# Reshaping a helical minibinder against a DUF192 protein

The surface this binder covers is a patch of loops, where exposed phenylalanines and a methionine lie beside a cluster of lysines. It belongs to a DUF192 domain-containing protein from a Candidatus Pacearchaeota archaeon. The binder, 84 residues long, meets it mainly with helices 1 and 3.

Target sequence: MVVDFSFKLKNKIITLKVKKLTTIMQQSSGLMFKKKSPSLLFIQKKPVRHSIHSFFCKPFIAIWLLNDKIIDIKLINSNQASIKPKEKFNKLLEIPNNTKEFKEILKFVDDTANI

Starting binder: NEEEEIEDELAASFTEVLDLYMEYKESGDREILRETLREFEAAIRRVERALARSTDPETRAFRRNNLAELERLYEELKADLAAM

This is the structural model for those sequences.
Amino acid sequence: MVVDFSFKLKNKIITLKVKKLTTIMQQSSGLMFKKKSPSLLFIQKKPVRHSIHSFFCKPFIAIWLLNDKIIDIKLINSNQASIKPKEKFNKLLEIPNNTKEFKEILKFVDDTANI
Amino acid sequence: NEEEEIEDELAASFTEVLDLYMEYKESGDREILRETLREFEAAIRRVERALARSTDPETRAFRRNNLAELERLYEELKADLAAM
């Protein structure tokens, strides 16, 4: 189901279309082998600190949230085995490099890296 | 559409292979390694067939990259087994 999702990043409200996914198993395979994909939003009932991977994925930006607060943000290159956020999260946003939002949001990831 | 179905089938089939691969990397178990090798062989054939059916240049390039990474991991696994 594709819906609008909004979050605050560096004092700017970002809104994008996302496909909502609720099963834990899909976190590991959501972008695998996909040439193009909409941005994905994984929602957990309770906070977790599970790893994700990027095997056979095109690059994507991962944004981990606990409710409305960004816990971690990373550019994930293809074929990485185990990536964990700094803290527990209950939402994970994956923004694939084919989306128009990828390039815009990547600028903020680079700014964060300068902190 | 047909390309999305192919991608979904590849992802679904490889999820189990990846779980097995990760189990091998954690355990070092020889029998898990042998099973992982067999599953990688099957996965390589699936991607080769998907590539052979593709006509879109961007899709073909993506599938070639996936195949190259699969083959690289497969050769690493074969080397692991030979060293045991």

Every structure and binding effect described here is inferred by computation, and none is measured. Each trial applies substitutions to the best design so far, called the reference. Substitutions are always in the binder.

## Trial 1: M22F

M22, on helix 1, only grazes target F55 and A81. With phenylalanine here, the design scores above the start and becomes the reference. F22 rests against target Q27, H53, F55 and A81, and neighbouring binder Y21 now reaches F55 too. The broad, rigid ring probably fills this edge of the site better than the flexible methionine.

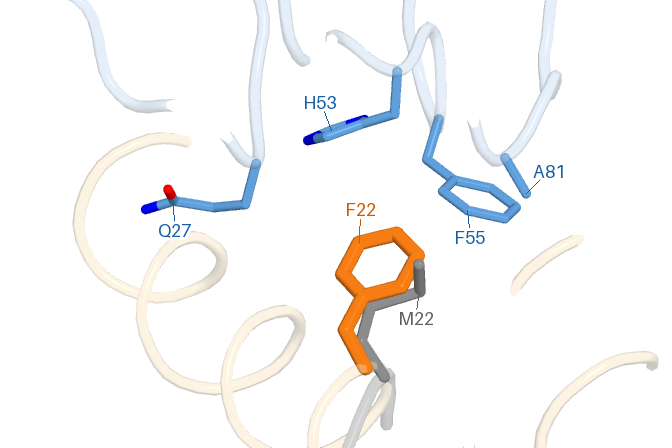
M22F beside target Q27, H53, F55 and A81, with the old side chain gray, the new one orange and target residues blue. Only one of the repeated predictions is pictured each time, with dashes for its possible hydrogen bonds; some don't hold up in repeat predictions, and the text doesn't count them.

## Trial 2: L10V

L10, on helix 1, lies against target F33. The predicted effect of valine is negative, so leucine stays. V10 still meets that ring, but binder E7 loses it, and other contacts rearrange. A shorter, β-branched side chain may cover F33 less well, and it is generally less suited to a helix.

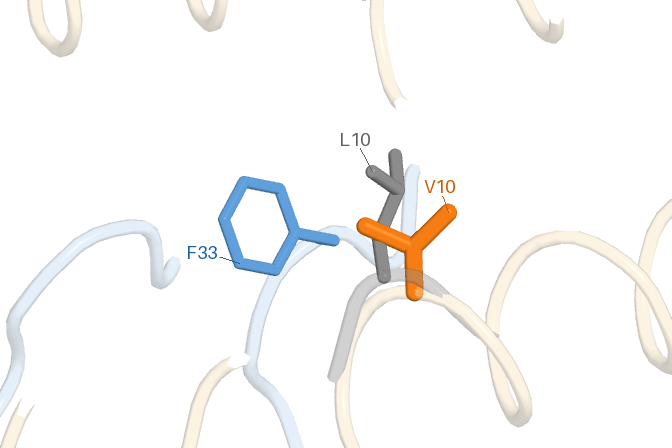
L10V beside target F33.

## Trial 3: E7Q+D8W+L18W+F62W

On helix 1, E7 touches target F33 and K34, D8 forms a salt bridge with K34, and L18 meets F55 and F56. On helix 3, F62 spans target F33 to K35, C57 and K58. The variant scores far below the reference. Q7 keeps its contacts and W18 adds target M32 and H53, but the salt bridge disappears and W62 leaves K34 and K35. Added bulk apparently fails to compensate for a looser hold on these lysines.

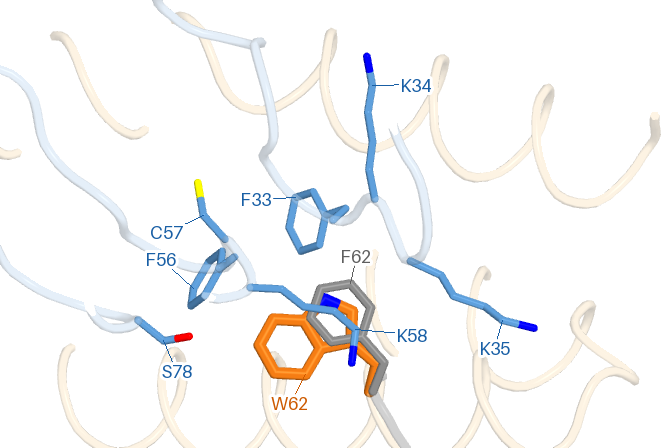
F62W among target F33, K34, K35, F56, C57 and K58.

## Trial 4: Y21L+F22M+V47F+E69Q

Binder Y21 and F22 share target F55, V47 on helix 2 brushes F33, and E69 on helix 3 meets F56 and N79. The modelled interaction gets much weaker. L21 loses contact, M22 keeps only target F55, and Q69 hardly reaches F56. F47 engages target F33 while binder E7 and L10 lose it. Undoing the gain of trial 1 probably explains part of the drop.

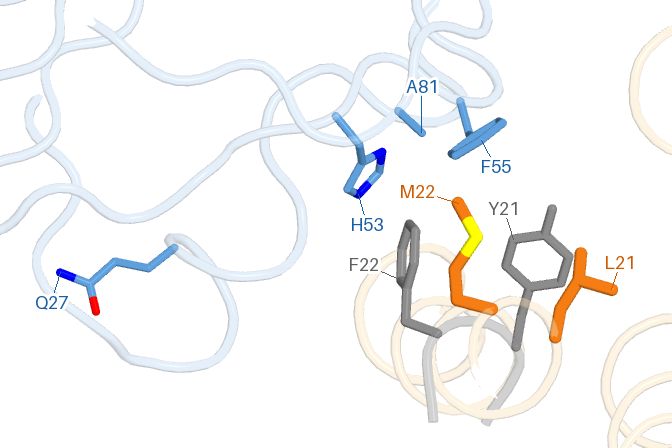
F22M and Y21L near target Q27, H53, F55 and A81.

## Trial 5: I44R+F62H+E69A+L70V

I44, on helix 2, has no lasting target contact. F62 lies along target F33 to K35, C57 and K58, while binder E69 and L70 both touch F56. This combination is predicted to bind more tightly, and all four substitutions join M22F in the reference.

H62 hydrogen-bonds to the backbone of target F33 and K35, the smaller A69 and V70 still meet F56, and R44 stays off the interface. Histidine offers a ring with polar nitrogens, which may suit an exposed loop backbone, but its contribution cannot be separated from the others.

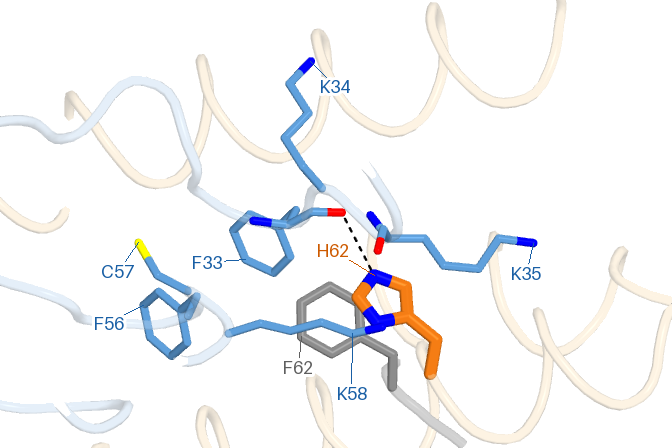
F62H among target F33, K34, K35, F56, C57 and K58.

## Trial 6: D8E+L10K+T59Y+V70I

D8 pairs with target K34, L10 covers F33, T59 on helix 3 hydrogen-bonds to K35, and V70 touches F56. The predicted effect is strongly negative. The binder shifts on the target, and none of the new side chains holds a contact. Placing a charge beside target F33 and removing the threonine hydrogen bond are both plausible causes.

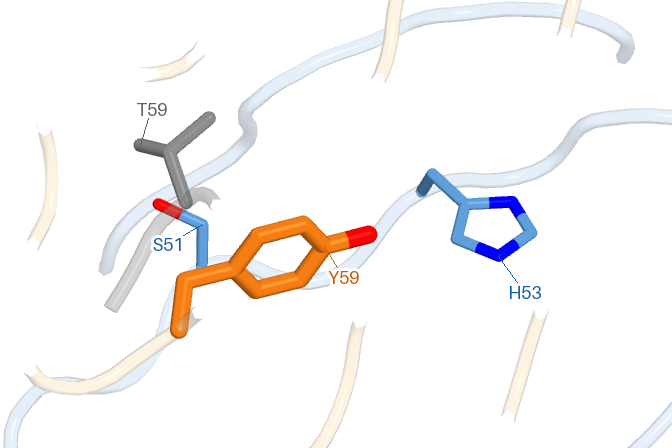
T59Y with target S51 and H53, the old binder superimposed on the new pose.

## Trial 7: E3L+E7Y+F14W+L18F

Along helix 1, E3 forms a salt bridge with target K35 and E7 hydrogen-bonds to its backbone. F14 touches target F33 and F56, and L18 meets M32, F55 and F56. The design is predicted to bind much more weakly. Both polar links vanish and the binder moves, taking its Y21 and F22 off target F55. The larger rings may not fit the original arrangement.

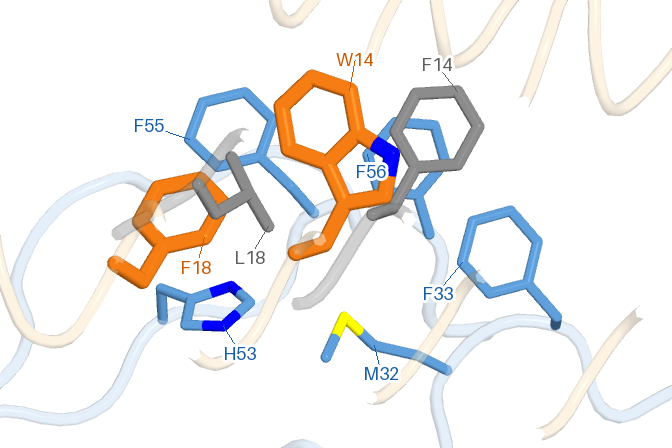
F14W and L18F with target M32, F33, H53, F55 and F56.

## Trial 8: R34E

Binder R34 sits on helix 2 with no regular partner on the target. Reversing its charge leaves the modelled interaction about the same, and the substitution is not kept. E34 also makes no contact, which probably explains the indifference.

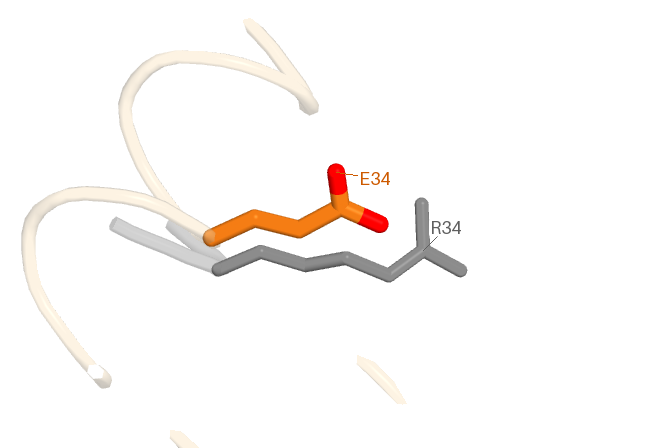
R34E, with no target residue near enough to draw.

## Trial 9: L10M+V47M+H62G+N66W

Binder L10, N66 and, marginally, V47 touch target F33, while H62 bonds to that loop's backbone. The result scores far below the reference. M10, M47 and W66 all reach target F33, but G62 makes no contact, the binder is displaced, and T59 loses its bond to target K35. Glycine removes the ring and tends to loosen helices, and tryptophan may crowd the site.

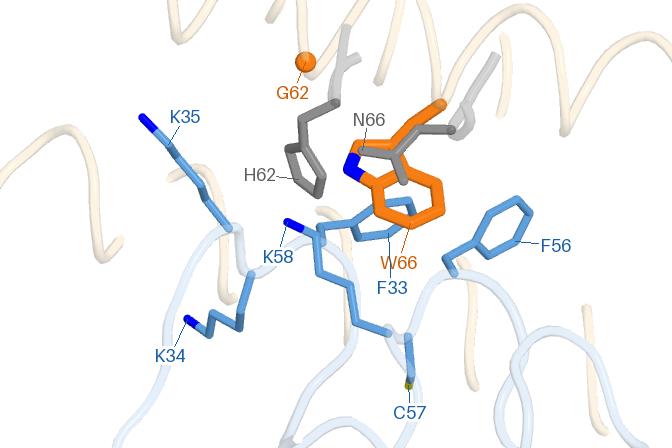
N66W and H62G among target F33, K34, K35, F56, C57 and K58.

## Trial 10: L10E+A11V+D19E+L73Q

L10 covers target F33, and L73 on helix 3 covers F55. On helix 1, A11 skims target M32 and F33, and D19 skims Q27. Here the predicted effect is strongly negative, and the binder cannot be placed reliably. New contacts are therefore unknown, though turning two leucines polar is likely to be costly against aromatic rings.

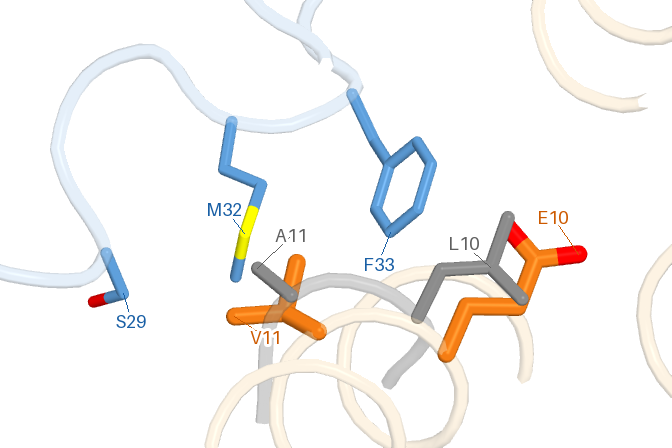
A11V and L10E near target S29, M32 and F33.

## Trial 11: N65V

N65, on helix 3, makes no sustained target contact. Valine scores about level with the reference and is not adopted. V65 also stays clear, while binder H62 trades its backbone hydrogen bonds for packing against target F33, K34 and K58. Those bonds may thus be replaceable by other contacts.

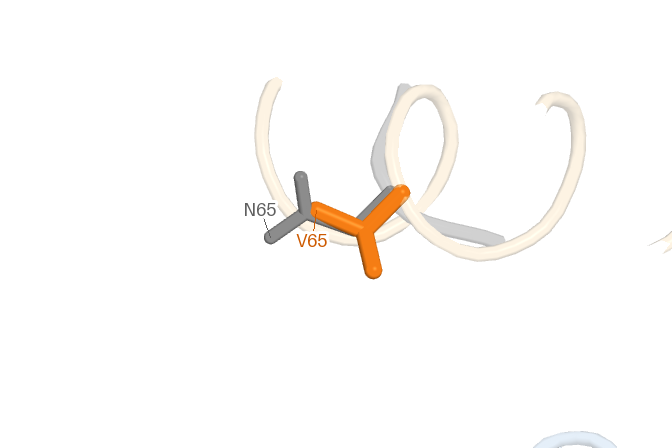
N65V, with no target residue in drawing range.

## Trial 12: L10I+F14W+L18N+L73Y

Together, binder L10, F14, L18 and L73 cover target M32, F33, F55 and F56. The modelled interaction becomes far weaker, with no dependable arrangement of the complex. Changing the shape of three side chains and making the fourth polar probably spoils the hydrophobic fit.

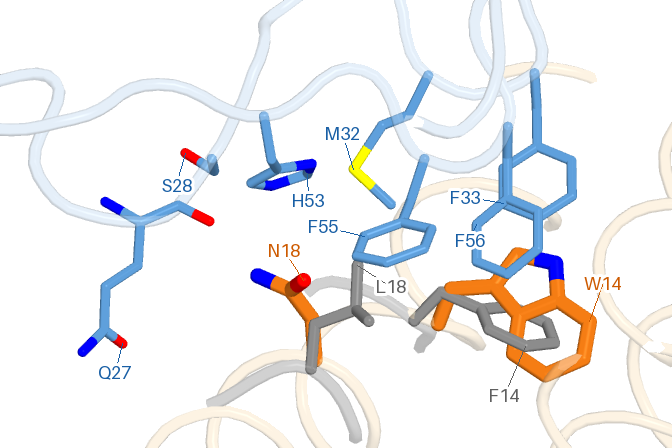
L18N and F14W, overlaid on the earlier design's pose, near target M32, F33, H53, F55 and F56.

## Trial 13: D8E+L10M+A69S+R72S

D8 pairs with target K34, L10 touches F33, A69 touches F56, and R72 on helix 3 just reaches N79. The predicted effect is roughly neutral, so the reference stands. E8 loses the salt bridge and S72 makes no contact, but M10 keeps target F33, and S69 keeps F56 while hydrogen-bonding to N79. Either each change is mild or gains offset losses. In this company, methionine appears to stand in adequately for leucine.

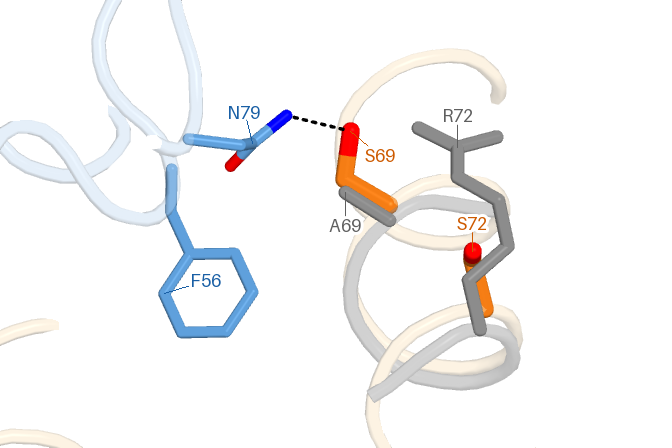
A69S and R72S beside target F56 and N79.

## Trial 14: Y21L+F22Y+E58Q+N66F

Y21 touches target F55, and F22 meets H53 and F55. On helix 3, E58 lies against target K35 and N66 against F33. The variant is predicted to bind far more weakly. L21 loses contact, Q58 nearly does, and Y22 exchanges ring packing for a hydrogen bond to the backbone of target A81. F66 adds target F56 and C57, but uncovering F55 may outweigh that gain.

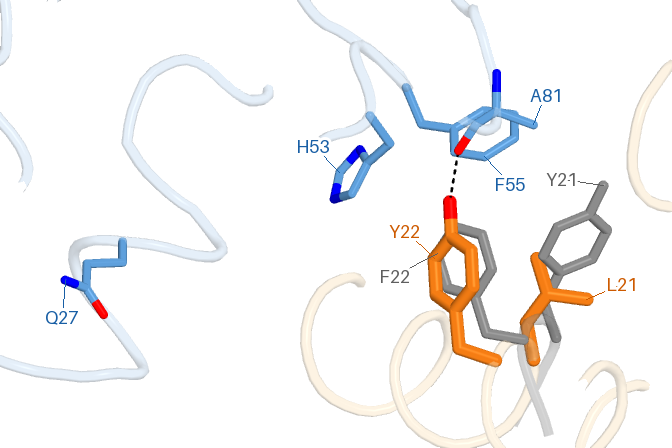
F22Y and Y21L near target Q27, H53, F55 and A81.

## Trial 15: E35R

Binder E35, on helix 2, lies outside the interface. Predicted binding is essentially unchanged with arginine, which is not carried forward. R35 finds no partner either, so it is probably too remote for its charge to matter.

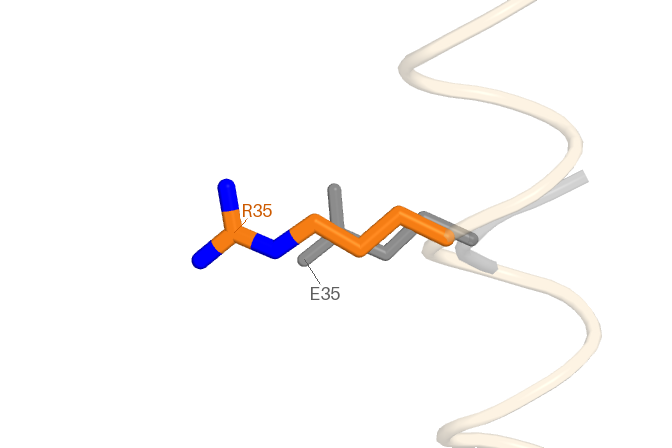
E35R, with no target residue close enough to show.

## Trial 16: E3K+D56L+N66H+L73I

Binder E3 and the loop residue D56 both form salt bridges with target K35, while N66 touches F33 and L73 touches F55. This set scores far below the reference and yields no trustworthy placement. One likely factor is that target K35 loses both acidic partners, one of them to a like charge.

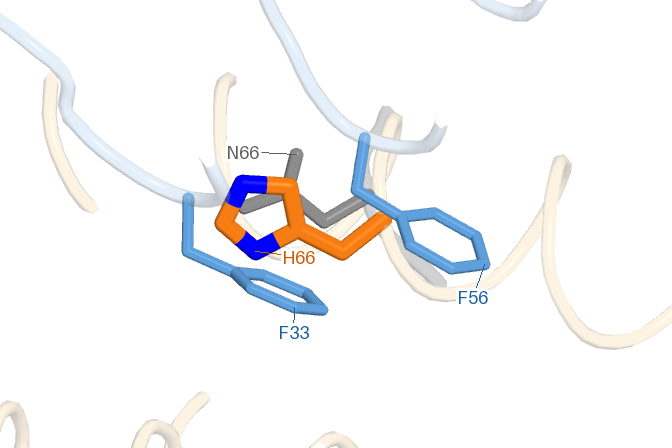
N66H, overlaid on the earlier design's pose, beside target F33 and F56.

## Trial 17: E7A+E58A+A69I+R72E

E7 touches target F33 and K34 and bonds to the K35 backbone. E58 meets target K35, A69 meets F56, and R72 brushes N79. The modelled interaction gets weaker. A7 retains only target F33, A58 scarcely reaches K35, and E72 has no partner. I69 adds target N79 and binder R63 bonds to the F33 backbone, while H62 switches from hydrogen bonds to packing. That switch also occurs in the neutral trial 11, so trimming the glutamates is the more plausible cost.

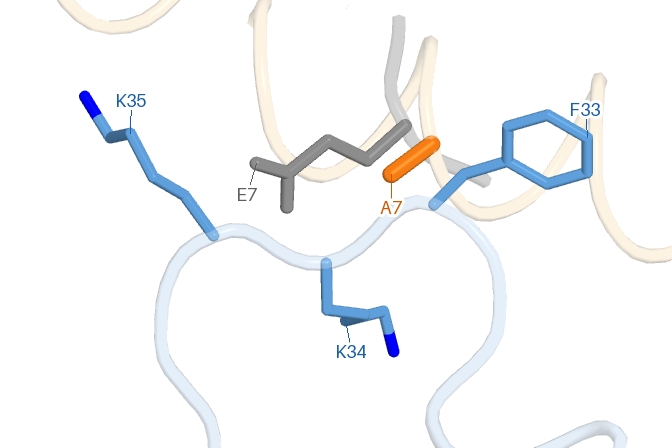
E7A beside target F33, K34 and K35.

## Trial 18: F14L+F22L+D56E+A69L

F14 bridges target F33 and F56, F22 meets H53 and F55, D56 pairs with K35, and A69 touches F56. The predicted effect is large and negative, and the binder's position is too uncertain to read contacts. Leucine preserves hydrophobicity but may lack the reach and flat face of the two rings it replaces.

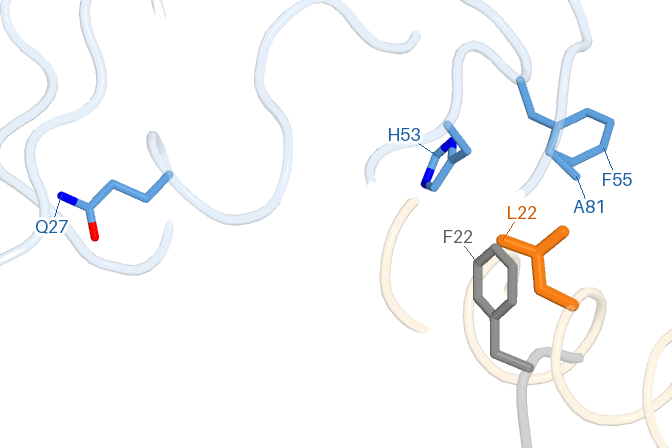
F22L near target Q27, H53, F55 and A81.

## Trial 19: F14D

F14 sits midway along helix 1, against target F33 and F56. With aspartate as the only change, the design is predicted to bind far more weakly, and no reliable complex emerges. A short, charged side chain would leave a gap and be costly to bury between aromatic rings.

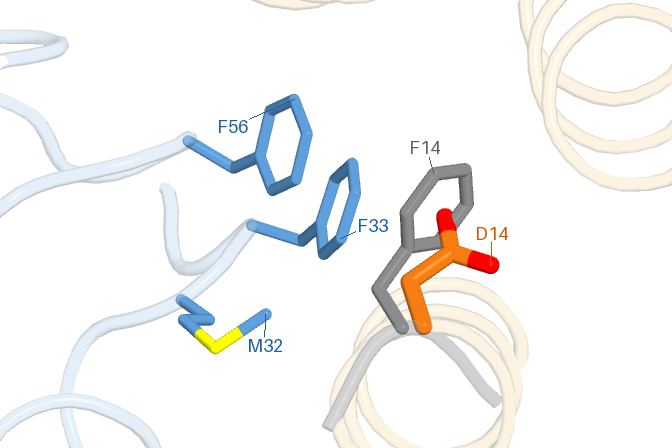
F14D near target M32, F33 and F56.

## What the target wants from a binder

The best design is that of trial 5, carrying M22F+I44R+F62H+E69A+L70V. It scores above the start, and its interface is modelled with confidence.

Final binder: NEEEEIEDELAASFTEVLDLYFEYKESGDREILRETLREFEAARRRVERALARSTDPETRAHRRNNLAAVERLYEELKADLAAM

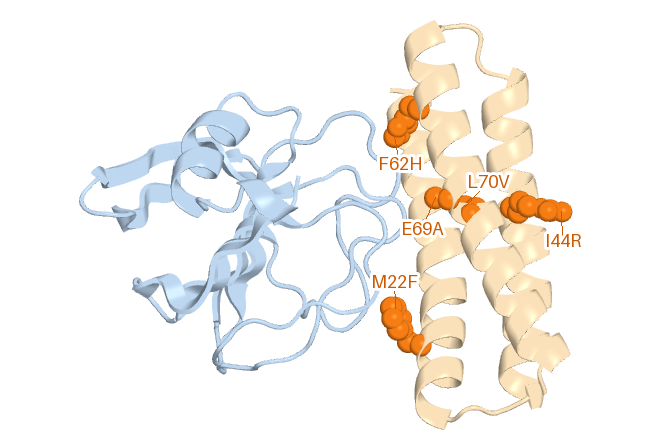
The final complex, with the target pale blue, the binder pale orange and side chains that differ from the start as orange spheres.

The predictions favor a closely fitted hydrophobic cover for target F33, F55 and F56. Single substitutions give the clearest evidence, preferring phenylalanine to aspartate at binder position 14, phenylalanine to methionine at 22, and leucine to valine at 10. Binder L18, Y21 and L73 complete the cover, with small residues at 69 and valine at 70, though support for these comes only from combined substitutions.

Around target K34 and K35, the predictions favor polar partners: acidic side chains at binder positions 3, 7, 8, 56 and 58, threonine at 59 and histidine at 62. The substitutions tried at binder positions 34, 35 and 65, off the interface, make little difference.

The computed results argue against putting charges on the hydrophobic face, uncovering target F55 or stripping K35 of its partners. They also counsel caution with bulk: every combination that brings a larger ring to binder position 14, 18, 62 or 66 scores far below its reference, even when that ring gains contacts.